# Substitutions in a minibinder against a DUF7426 protein

Our target was a DUF7426 domain-containing protein from Micrococcales, possibly just one domain of it.

Target sequence: MSAADFSTWAVLPLVLTLGERTYTVAPPNVGDMGKLIACAVLGEVKLGLAEGPVPEDVQSVLDTIEPDEHPALGAAVYAEMVADDLHPTTIDRMAYYSVFYWAKGKDYADGLALLLWGREQAERAEAKQPAPKG

Starting minibinder: SSEEAFEEFREKYEAYRRSMDSLYNSLIEKVEAAGGDFDKIEALLREYLREFDARFREFFKIYLEFEAA

Predicted structure:
């Protein structure tokens, strides 16, 4: 391993694709990393993947996050999504995915996305058939 | 030495990566075998994510020790 040049090891952006649209999320800075990690801890507790309660130091970080702040997307990407008139739920889901992507990487985020939204996808596929109940 | 510490860290990182790849491949095999049964798939995903977190936390401790050195 060479430490002389880190450009080849630099963290790459996260590319989020929604149909023909592509959003390129820059790697979070140190402050945003702290905030998104706290968001990941909260999410894991709420989902029953980790024992609660959320540690006090994590809760203190969560309390610093403004309501319209998106540490895992960044202000530029969030503004782009809003300008594209995306549904708020779609934006929230992409933001939530990005939290786990930056906290623990692609494989974890993909697994979590399938856990959260995989059943809904299967139900939508069945609904293209005549049927069923809600 | 710091050179010896760095090499030890790199070896632990590579072992961590192999362990995580193995965990993911095991998940994929089990999900394919579940045949679209989302109750089974959800249970498999929860098991995977918990094990992922356990291995991630174990490696994160190693990272913190290395950073402090």
């Amino acid at each position: 391993m060479s430490a002389a040049d880190f450009s080849t090891w630099a963290v790459l952006p996260l590319v989020l694709t929604l149909g023909e649209r592509t959003y390129t999320v820059a790697p979070p800075n140190v402050g945003d990393m702290g905030k998104l990690i706290a968001c990941a801890v909260l999410g894991e507790v709420k989902l029953g993947l980790a024992e609660g309660p959320v540690p006090e130091d994590v809760q203190s970080v969560l309390d610093t996050i403004e309501p319209d702040e998106h540490p895992a997307l960044g202000a530029a990407v969030y503004a782009e999504m809003v300008a594209d008139d995306l549904h708020p739920t779609t934006i929230d889901r992409m933001a939530y995915y990005s939290v786990f992507y930056w906290a623990k990487g692609k494989d974890y985020a993909d697994g979590l996305a399938l856990l959260l939204w995989g059943r809904e996808q299967a139900e939508r596929a069945e609904a293209k058939q005549p049927a069923p109940k809600g | 030495s710091s050179e010896e510490a760095f090499e030890e860290f790199r070896e632990k990182y590579e072992a961590y990566r192999r362990s995580m790849d193995s965990l993911y491949n095991s998940l994929i095999e089990k999900v394919e075998a579940a045949g679209g049964d989302f109750d089974k798939i959800e249970a498999l995903l929860r098991e995977y994510l918990r094990e992922f977190d356990a291995r991630f936390r174990e490696f994160f401790k190693i990272y913190l020790e290395f950073e402090a050195a």

Every structure and binding effect here was inferred by computation rather than observed.

## 1. p.Glu42Lys

We began with p.Glu42Lys, in the binder's second helix. Glu42 lay against target Leu115 and formed a salt bridge with target Arg119. Compared with the parent, meaning the best design so far, this variant was predicted to be far worse, and we kept the starting design. It could not be placed reliably on the target, probably because lysine turned an attraction to Arg119 into a repulsion.

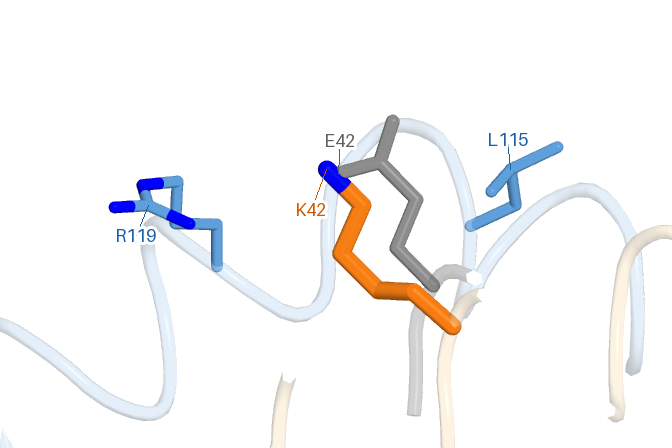
Here is p.Glu42Lys beside target Leu115 and Arg119, with the old side chain gray, the new one orange and target residues blue. Dashes in these pictures mark polar contacts in a single prediction; a bond that most other predictions lack is treated as absent in the text.

## 2. p.Tyr48Leu and p.Leu49Met

Binder Tyr48 only grazed target Asp107 and Tyr108. Binder Leu49, by contrast, nestled among the target's own Leu49, Tyr108, Gly111, Leu112 and Leu115. The short version for this pair: much weaker predicted binding, so we discarded it. No convincing bound structure emerged. Methionine may have fitted that hydrophobic patch poorly, but we could not separate the two substitutions.

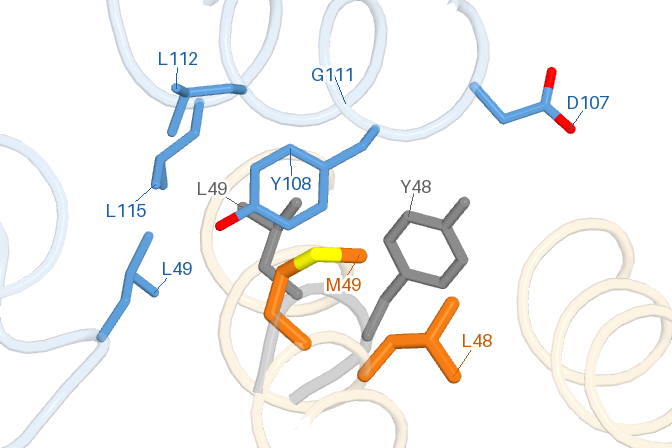
The p.Tyr48Leu and p.Leu49Met variant is overlaid on the parent's pose, near target Leu49, Asp107, Tyr108 and Leu112.

## 3. p.Asp53Asn and p.Ala69Gln

Binder Asp53 had a mixed neighborhood, with a salt bridge to target Lys104 but the like charge of target Glu44 close by. Ala69, at the binder's tip, made no lasting contact. The predicted outcome was a large gain of affinity, and this variant became the parent.

Asn53 hydrogen-bonded to target Lys104 and Tyr108 and rested against that tyrosine, while Gln69 remained uninvolved. A neutral amide plausibly relieved the repulsion while preserving polar contacts, though it was never tested alone.

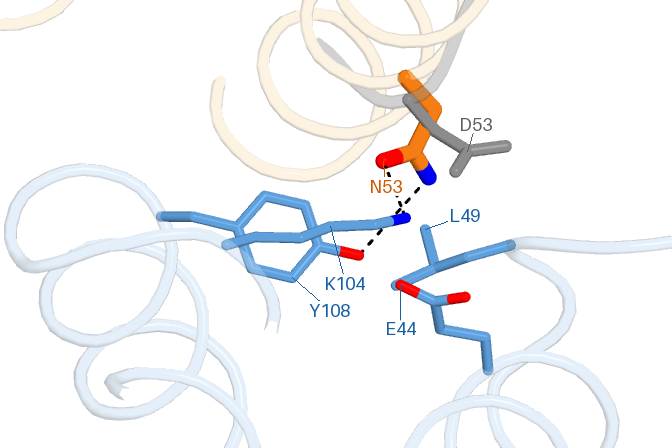
This view shows p.Asp53Asn among target Glu44, Leu49, Lys104 and Tyr108.

## 4. p.Leu45Tyr and p.Leu49Ile

Both leucines sat on the binder's second helix. Leu45 covered target Gly111, Leu114 and Leu115, and Leu49 met target Leu49, Tyr108, Gly111 and Leu112. The pair was computed to be far worse than the parent and was dropped.

Tyr45 kept the same partners, but Ile49 lost Gly111. Binder Ile41 and Tyr48 picked up contacts, while binder Glu42 left target Leu115 and binder Arg50 lost a hydrogen bond. Glycine leaves a shallow hollow on a helix, and a bulky ring or differently branched side chain may have seated badly there.

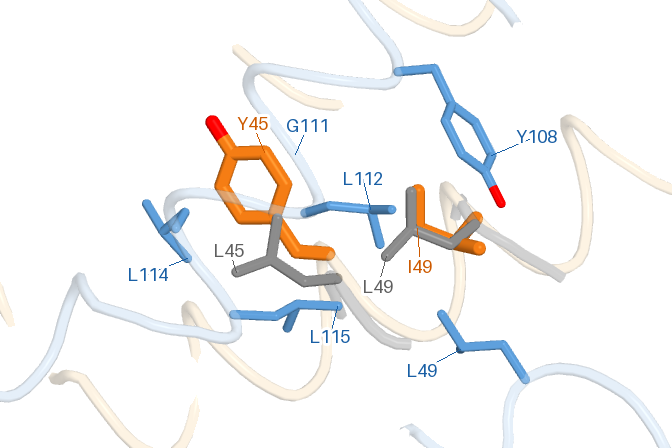
Here are p.Leu45Tyr and p.Leu49Ile facing target Tyr108, Gly111, Leu114 and Leu115.

## 5. p.Arg46Lys and p.Tyr48Gly

Binder Arg46 hydrogen-bonded to the backbone of target Leu47 and leaned on target Leu115. Binder Tyr48 just brushed target Asp107 and Tyr108. In short, binding was predicted to be weaker, and the parent stayed.

Lys46 touched target Leu49 and Leu115 without that hydrogen bond, Gly48 made no stable contact, and binder Leu45 slipped off target Gly111. Glycine tends to destabilize helices, which might have loosened this stretch, although the lysine could also have contributed.

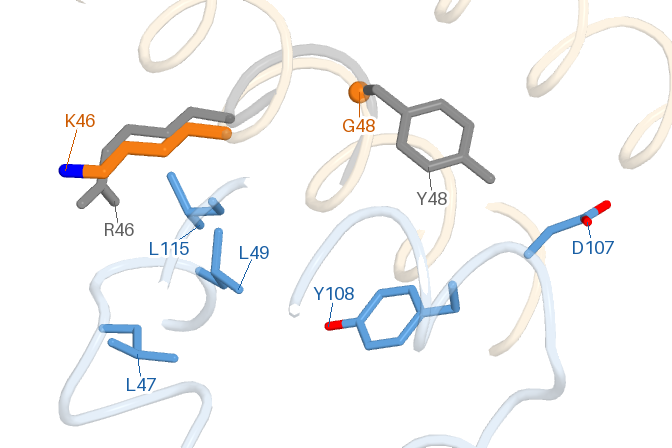
We see p.Arg46Lys and p.Tyr48Gly with target Leu47, Leu49, Asp107, Tyr108 and Leu115.

## 6. p.Glu29Asp and p.Phe52His

Glu29, in the binder's first helix, had no persistent target partner. Phe52, in the second, lay against target Lys104 and Tyr108. The prediction was a large loss of affinity, so neither substitution was kept.

Asp29 remained uninvolved, His52 retained only Tyr108, and binder Leu49 lost target Gly111. The smaller, more polar histidine was the likelier culprit, being less suited to covering lysine's hydrocarbon stem.

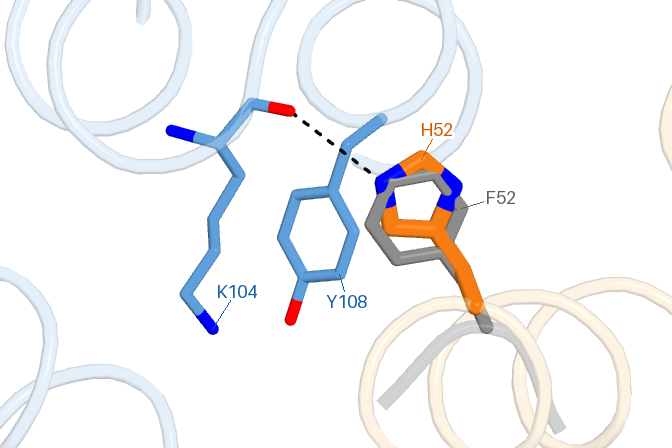
This close-up shows p.Phe52His beside target Lys104 and Tyr108.

## 7. p.Arg46Val and p.Phe56Trp

Binder Arg46 again started with its hydrogen bond to target Leu47 and its contact with Leu115, while binder Phe56 rested on target Lys104. Against the parent, this variant was modelled as roughly equivalent, and we left it behind.

Val46 still touched Leu115, and Trp56 still touched Lys104. The lost hydrogen bond was apparently dispensable, unless tryptophan compensated for it.

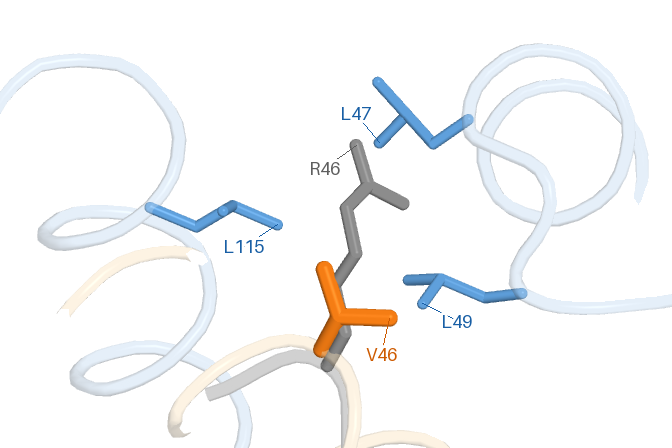
Here is p.Arg46Val near target Leu47, Leu49 and Leu115.

## 8. p.Phe38Tyr and p.Phe52Trp

At one end of the site, binder Phe38 covered target Leu114, Gly118 and Arg119. Toward the other, binder Phe52 met target Lys104 and Tyr108. The short version: little change in predicted binding, and the same parent.

Tyr38 gave up Leu114, reached Ala122 and hydrogen-bonded to the Gly118 backbone. Trp52 kept both partners, but binder Asn53 stopped packing against Tyr108 and Phe56 left Lys104. Gains and losses may have cancelled.

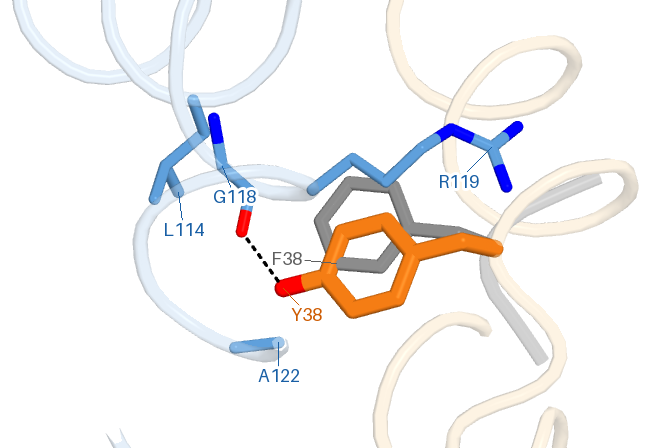
This view shows p.Phe38Tyr with target Leu114, Gly118, Arg119 and Ala122.

## 9. p.Tyr24Phe

This substitution removed the hydroxyl from Tyr24, which reached from the binder's first helix to target Asp107. We had no appreciable change in predicted affinity, and retained the tyrosine. Phe24 made the same contact, suggesting that the hydroxyl added little.

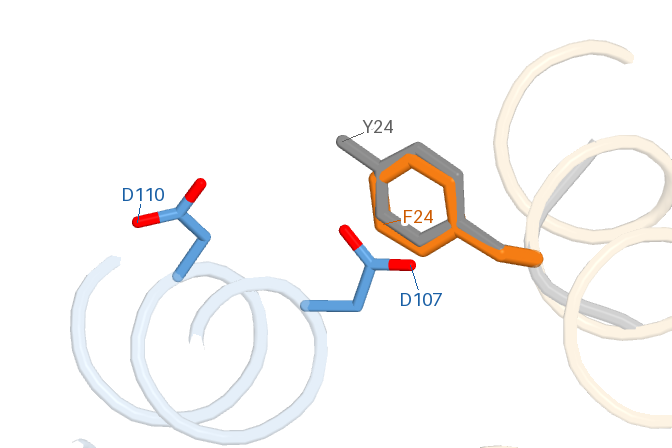
We see p.Tyr24Phe near target Asp107 and Asp110.

## 10. p.Phe38Trp

Here we enlarged binder Phe38, the ring lying over target Leu114, Gly118 and Arg119. The variant was predicted to be better than the parent and replaced it.

Trp38 kept Gly118 and Arg119 and extended to Ala122, without Leu114 in this model. Small glycine and alanine residues leave room for a broad ring, and tryptophan probably covered that surface more fully. Tyrosine had also reached Ala122, in a pair that brought no gain, so reach alone may not explain this.

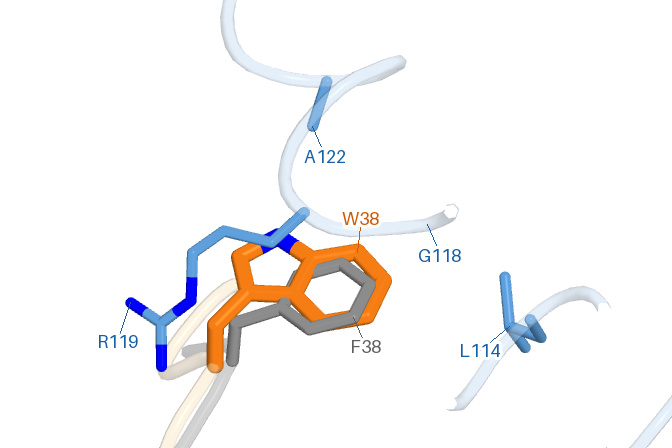
Here is p.Phe38Trp against target Leu114, Gly118, Arg119 and Ala122.

## 11. p.Asp39Asn and p.Glu42Arg

Binder Asp39 and Glu42 both formed salt bridges with target Arg119, and Glu42 also touched Leu115. The upshot was far weaker predicted binding, and we rejected the pair.

Asn39 had no lasting partner, while Arg42 kept Leu115 but brought positive charge close to Arg119. Binder Trp38 lost target Ala122. Binder Leu49 gained target Leu115 and binder Arg50 gained target Leu49, but these contacts apparently could not offset losing both salt bridges.

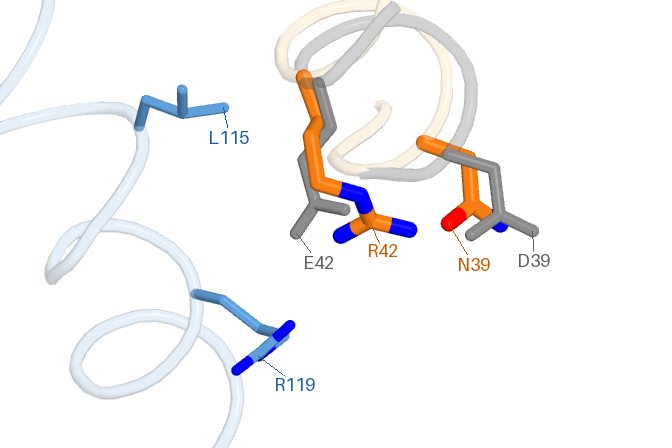
This close-up shows p.Asp39Asn and p.Glu42Arg beside target Leu115 and Arg119.

## 12. p.Phe52Pro

We returned to binder Phe52, the ring against target Lys104 and Tyr108. The computed outcome was a large loss of affinity, so phenylalanine stayed.

Pro52 touched only Tyr108, and neighboring Asn53 lost both its packing and its hydrogen bond with that tyrosine. Binder Leu49 and Arg50 gained the same contacts as in the previous variant. Proline removed the aromatic surface and, lacking a backbone NH, probably distorted the helix too.

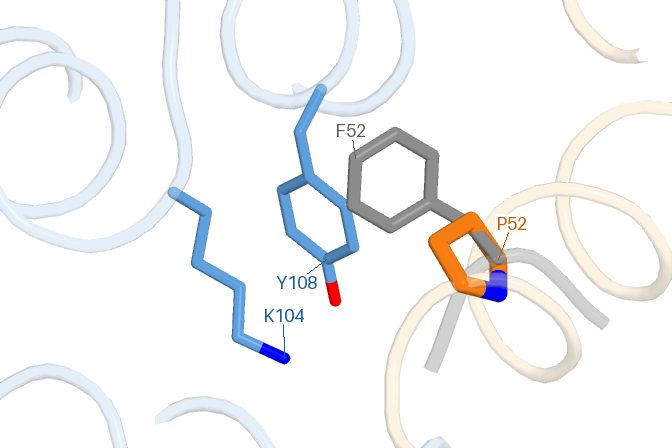
We see p.Phe52Pro facing target Lys104 and Tyr108.

## 13. p.Tyr24Phe

This substitution came up again, now in the parent carrying Trp38, where binder Tyr24 still rested on target Asp107. The variant was predicted to be about equivalent and was not adopted. Phe24 preserved the contact, again suggesting that either ring would serve.

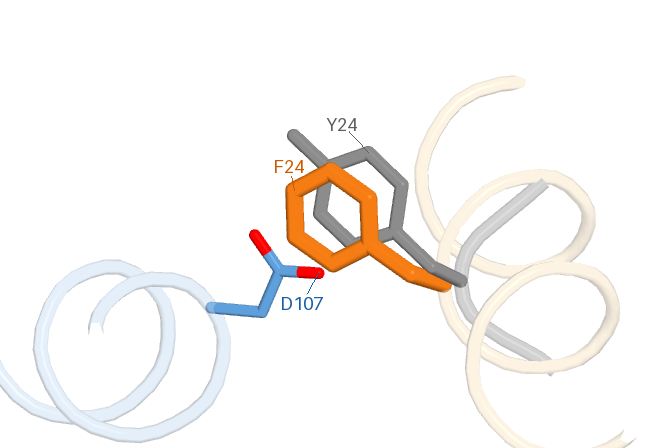
Here is p.Tyr24Phe beside target Asp107.

## 14. p.Leu45Asn and p.Arg50Met

Binder Leu45 lay across target Gly111, Leu114 and Leu115, and binder Arg50 hydrogen-bonded to the backbone of Gly48 in a target loop. In brief, binding was expected to be much weaker, and the parent stood.

Asn45 only skimmed its three partners. Met50 exchanged the hydrogen bond for contact with target Leu49, and binder Leu49 gained target Leu115. A short, polar side chain probably served the hydrophobic patch poorly, though the missing hydrogen bond may have mattered too.

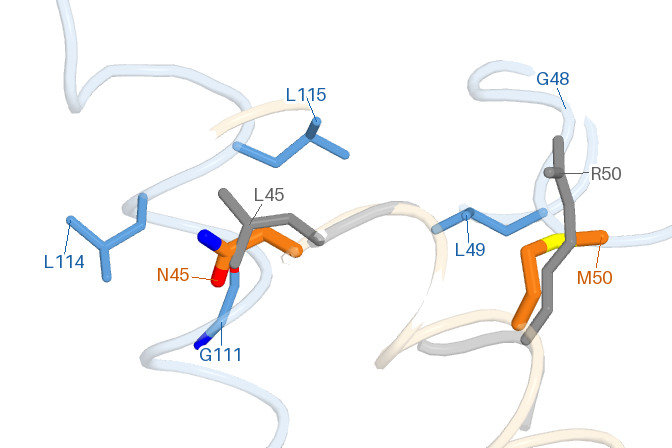
This view shows p.Leu45Asn and p.Arg50Met with target Gly48, Leu49, Gly111, Leu114 and Leu115.

## 15. p.Tyr24Phe and p.Glu42Arg

Binder Tyr24 touched target Asp107, while binder Glu42 touched target Leu115 and paired with Arg119. A large loss of affinity was predicted, and we kept neither substitution.

Phe24 held its contact. Arg42 stayed on Leu115 but faced the like charge of Arg119, and binder Asp39 lost its salt bridge as well. Since p.Tyr24Phe alone had made little difference in this parent, the charge reversal was very probably responsible.

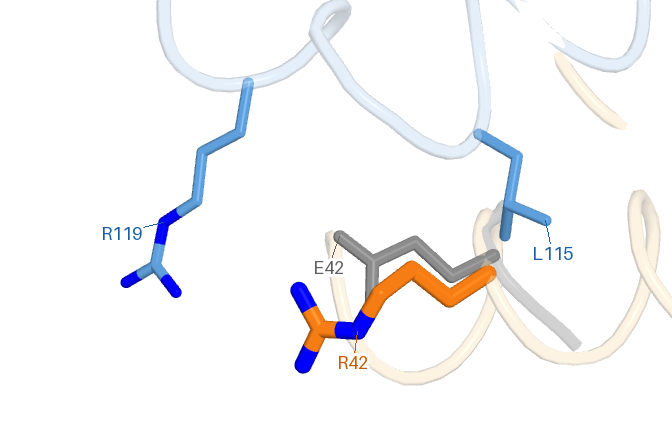
Here is p.Glu42Arg next to target Leu115 and Arg119.

## 16. p.Trp38Gln and p.Leu49Asn

Binder Trp38 covered target Gly118, Arg119 and Ala122, and binder Leu49 sat among target Leu49, Tyr108, Gly111 and Leu112. Set against the parent, the variant was computed to be far worse and was discarded. It had no dependable bound structure. Polar amides had probably removed two hydrophobic anchors, though their separate costs remained unknown.

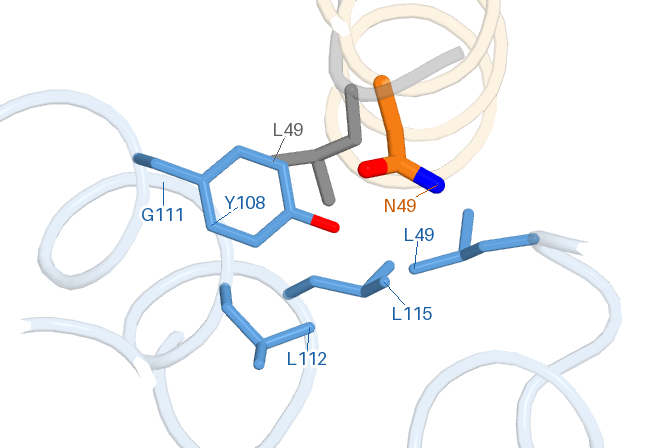
We see p.Leu49Asn, with the variant overlaid on the parent's pose, among target Leu49, Tyr108, Gly111, Leu112 and Leu115.

## 17. p.Met20Leu and p.Phe56Glu

Met20, in the binder's first helix, made no sustained target contact, while binder Phe56 leaned on target Lys104. The short version: stronger predicted binding, and we carried both substitutions forward.

Glu56 still lay against Lys104 and added a salt bridge to it, and binder Arg50 gained contact with target Leu49. The charge pairing was a plausible explanation. Leu20 remained uninvolved, but we could not exclude an effect through the binder's fold.

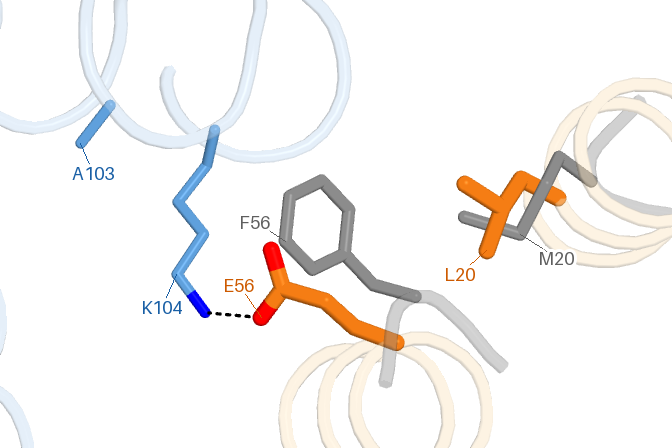
This close-up shows p.Met20Leu and p.Phe56Glu, with target Ala103 and Lys104.

## What this target wants from a binder

That last variant was the best overall, combining p.Met20Leu, p.Phe38Trp, p.Asp53Asn, p.Phe56Glu and p.Ala69Gln. It was predicted to bind far better than the starting design, with a confidently modelled interface.

Final sequence: SSEEAFEEFREKYEAYRRSLDSLYNSLIEKVEAAGGDWDKIEALLREYLREFNAREREFFKIYLEFEAQ

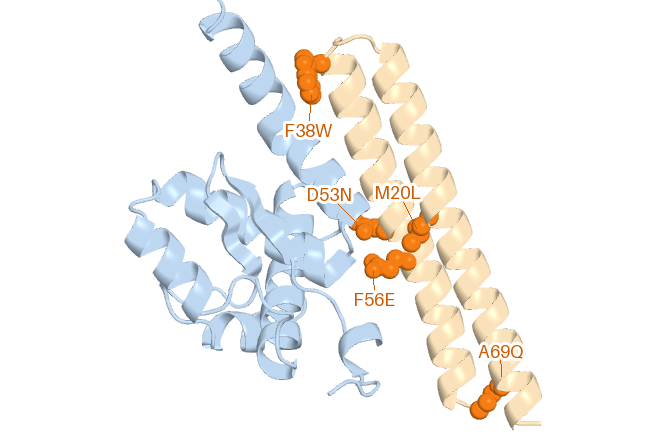
The whole final complex shows the target in pale blue and the binder in pale orange, with side chains that differ from the start as orange spheres.

The binder's second helix carried most of the interface. The predictions favored tryptophan at 38 over target Gly118 and Ala122, leucines at 45 and 49 on the hydrophobic surface around target Gly111, and a large aromatic at 52 against target Lys104 and Tyr108.

Around that core, they favored acids at binder positions 39 and 42 for target Arg119, and glutamate at 56 for target Lys104. At 53 they favored neutral asparagine, which in the final model hydrogen-bonded to target Glu44, Lys104 and Tyr108. Binder positions 24 and 46 appeared more tolerant.

The predictions argued against positive charge at 42, proline at 52 and, less directly, glycine at 48 or polar replacements for the hydrophobic anchors. Even conservative substitutions at 49 appeared only in variants predicted to be far worse, although always alongside a second change.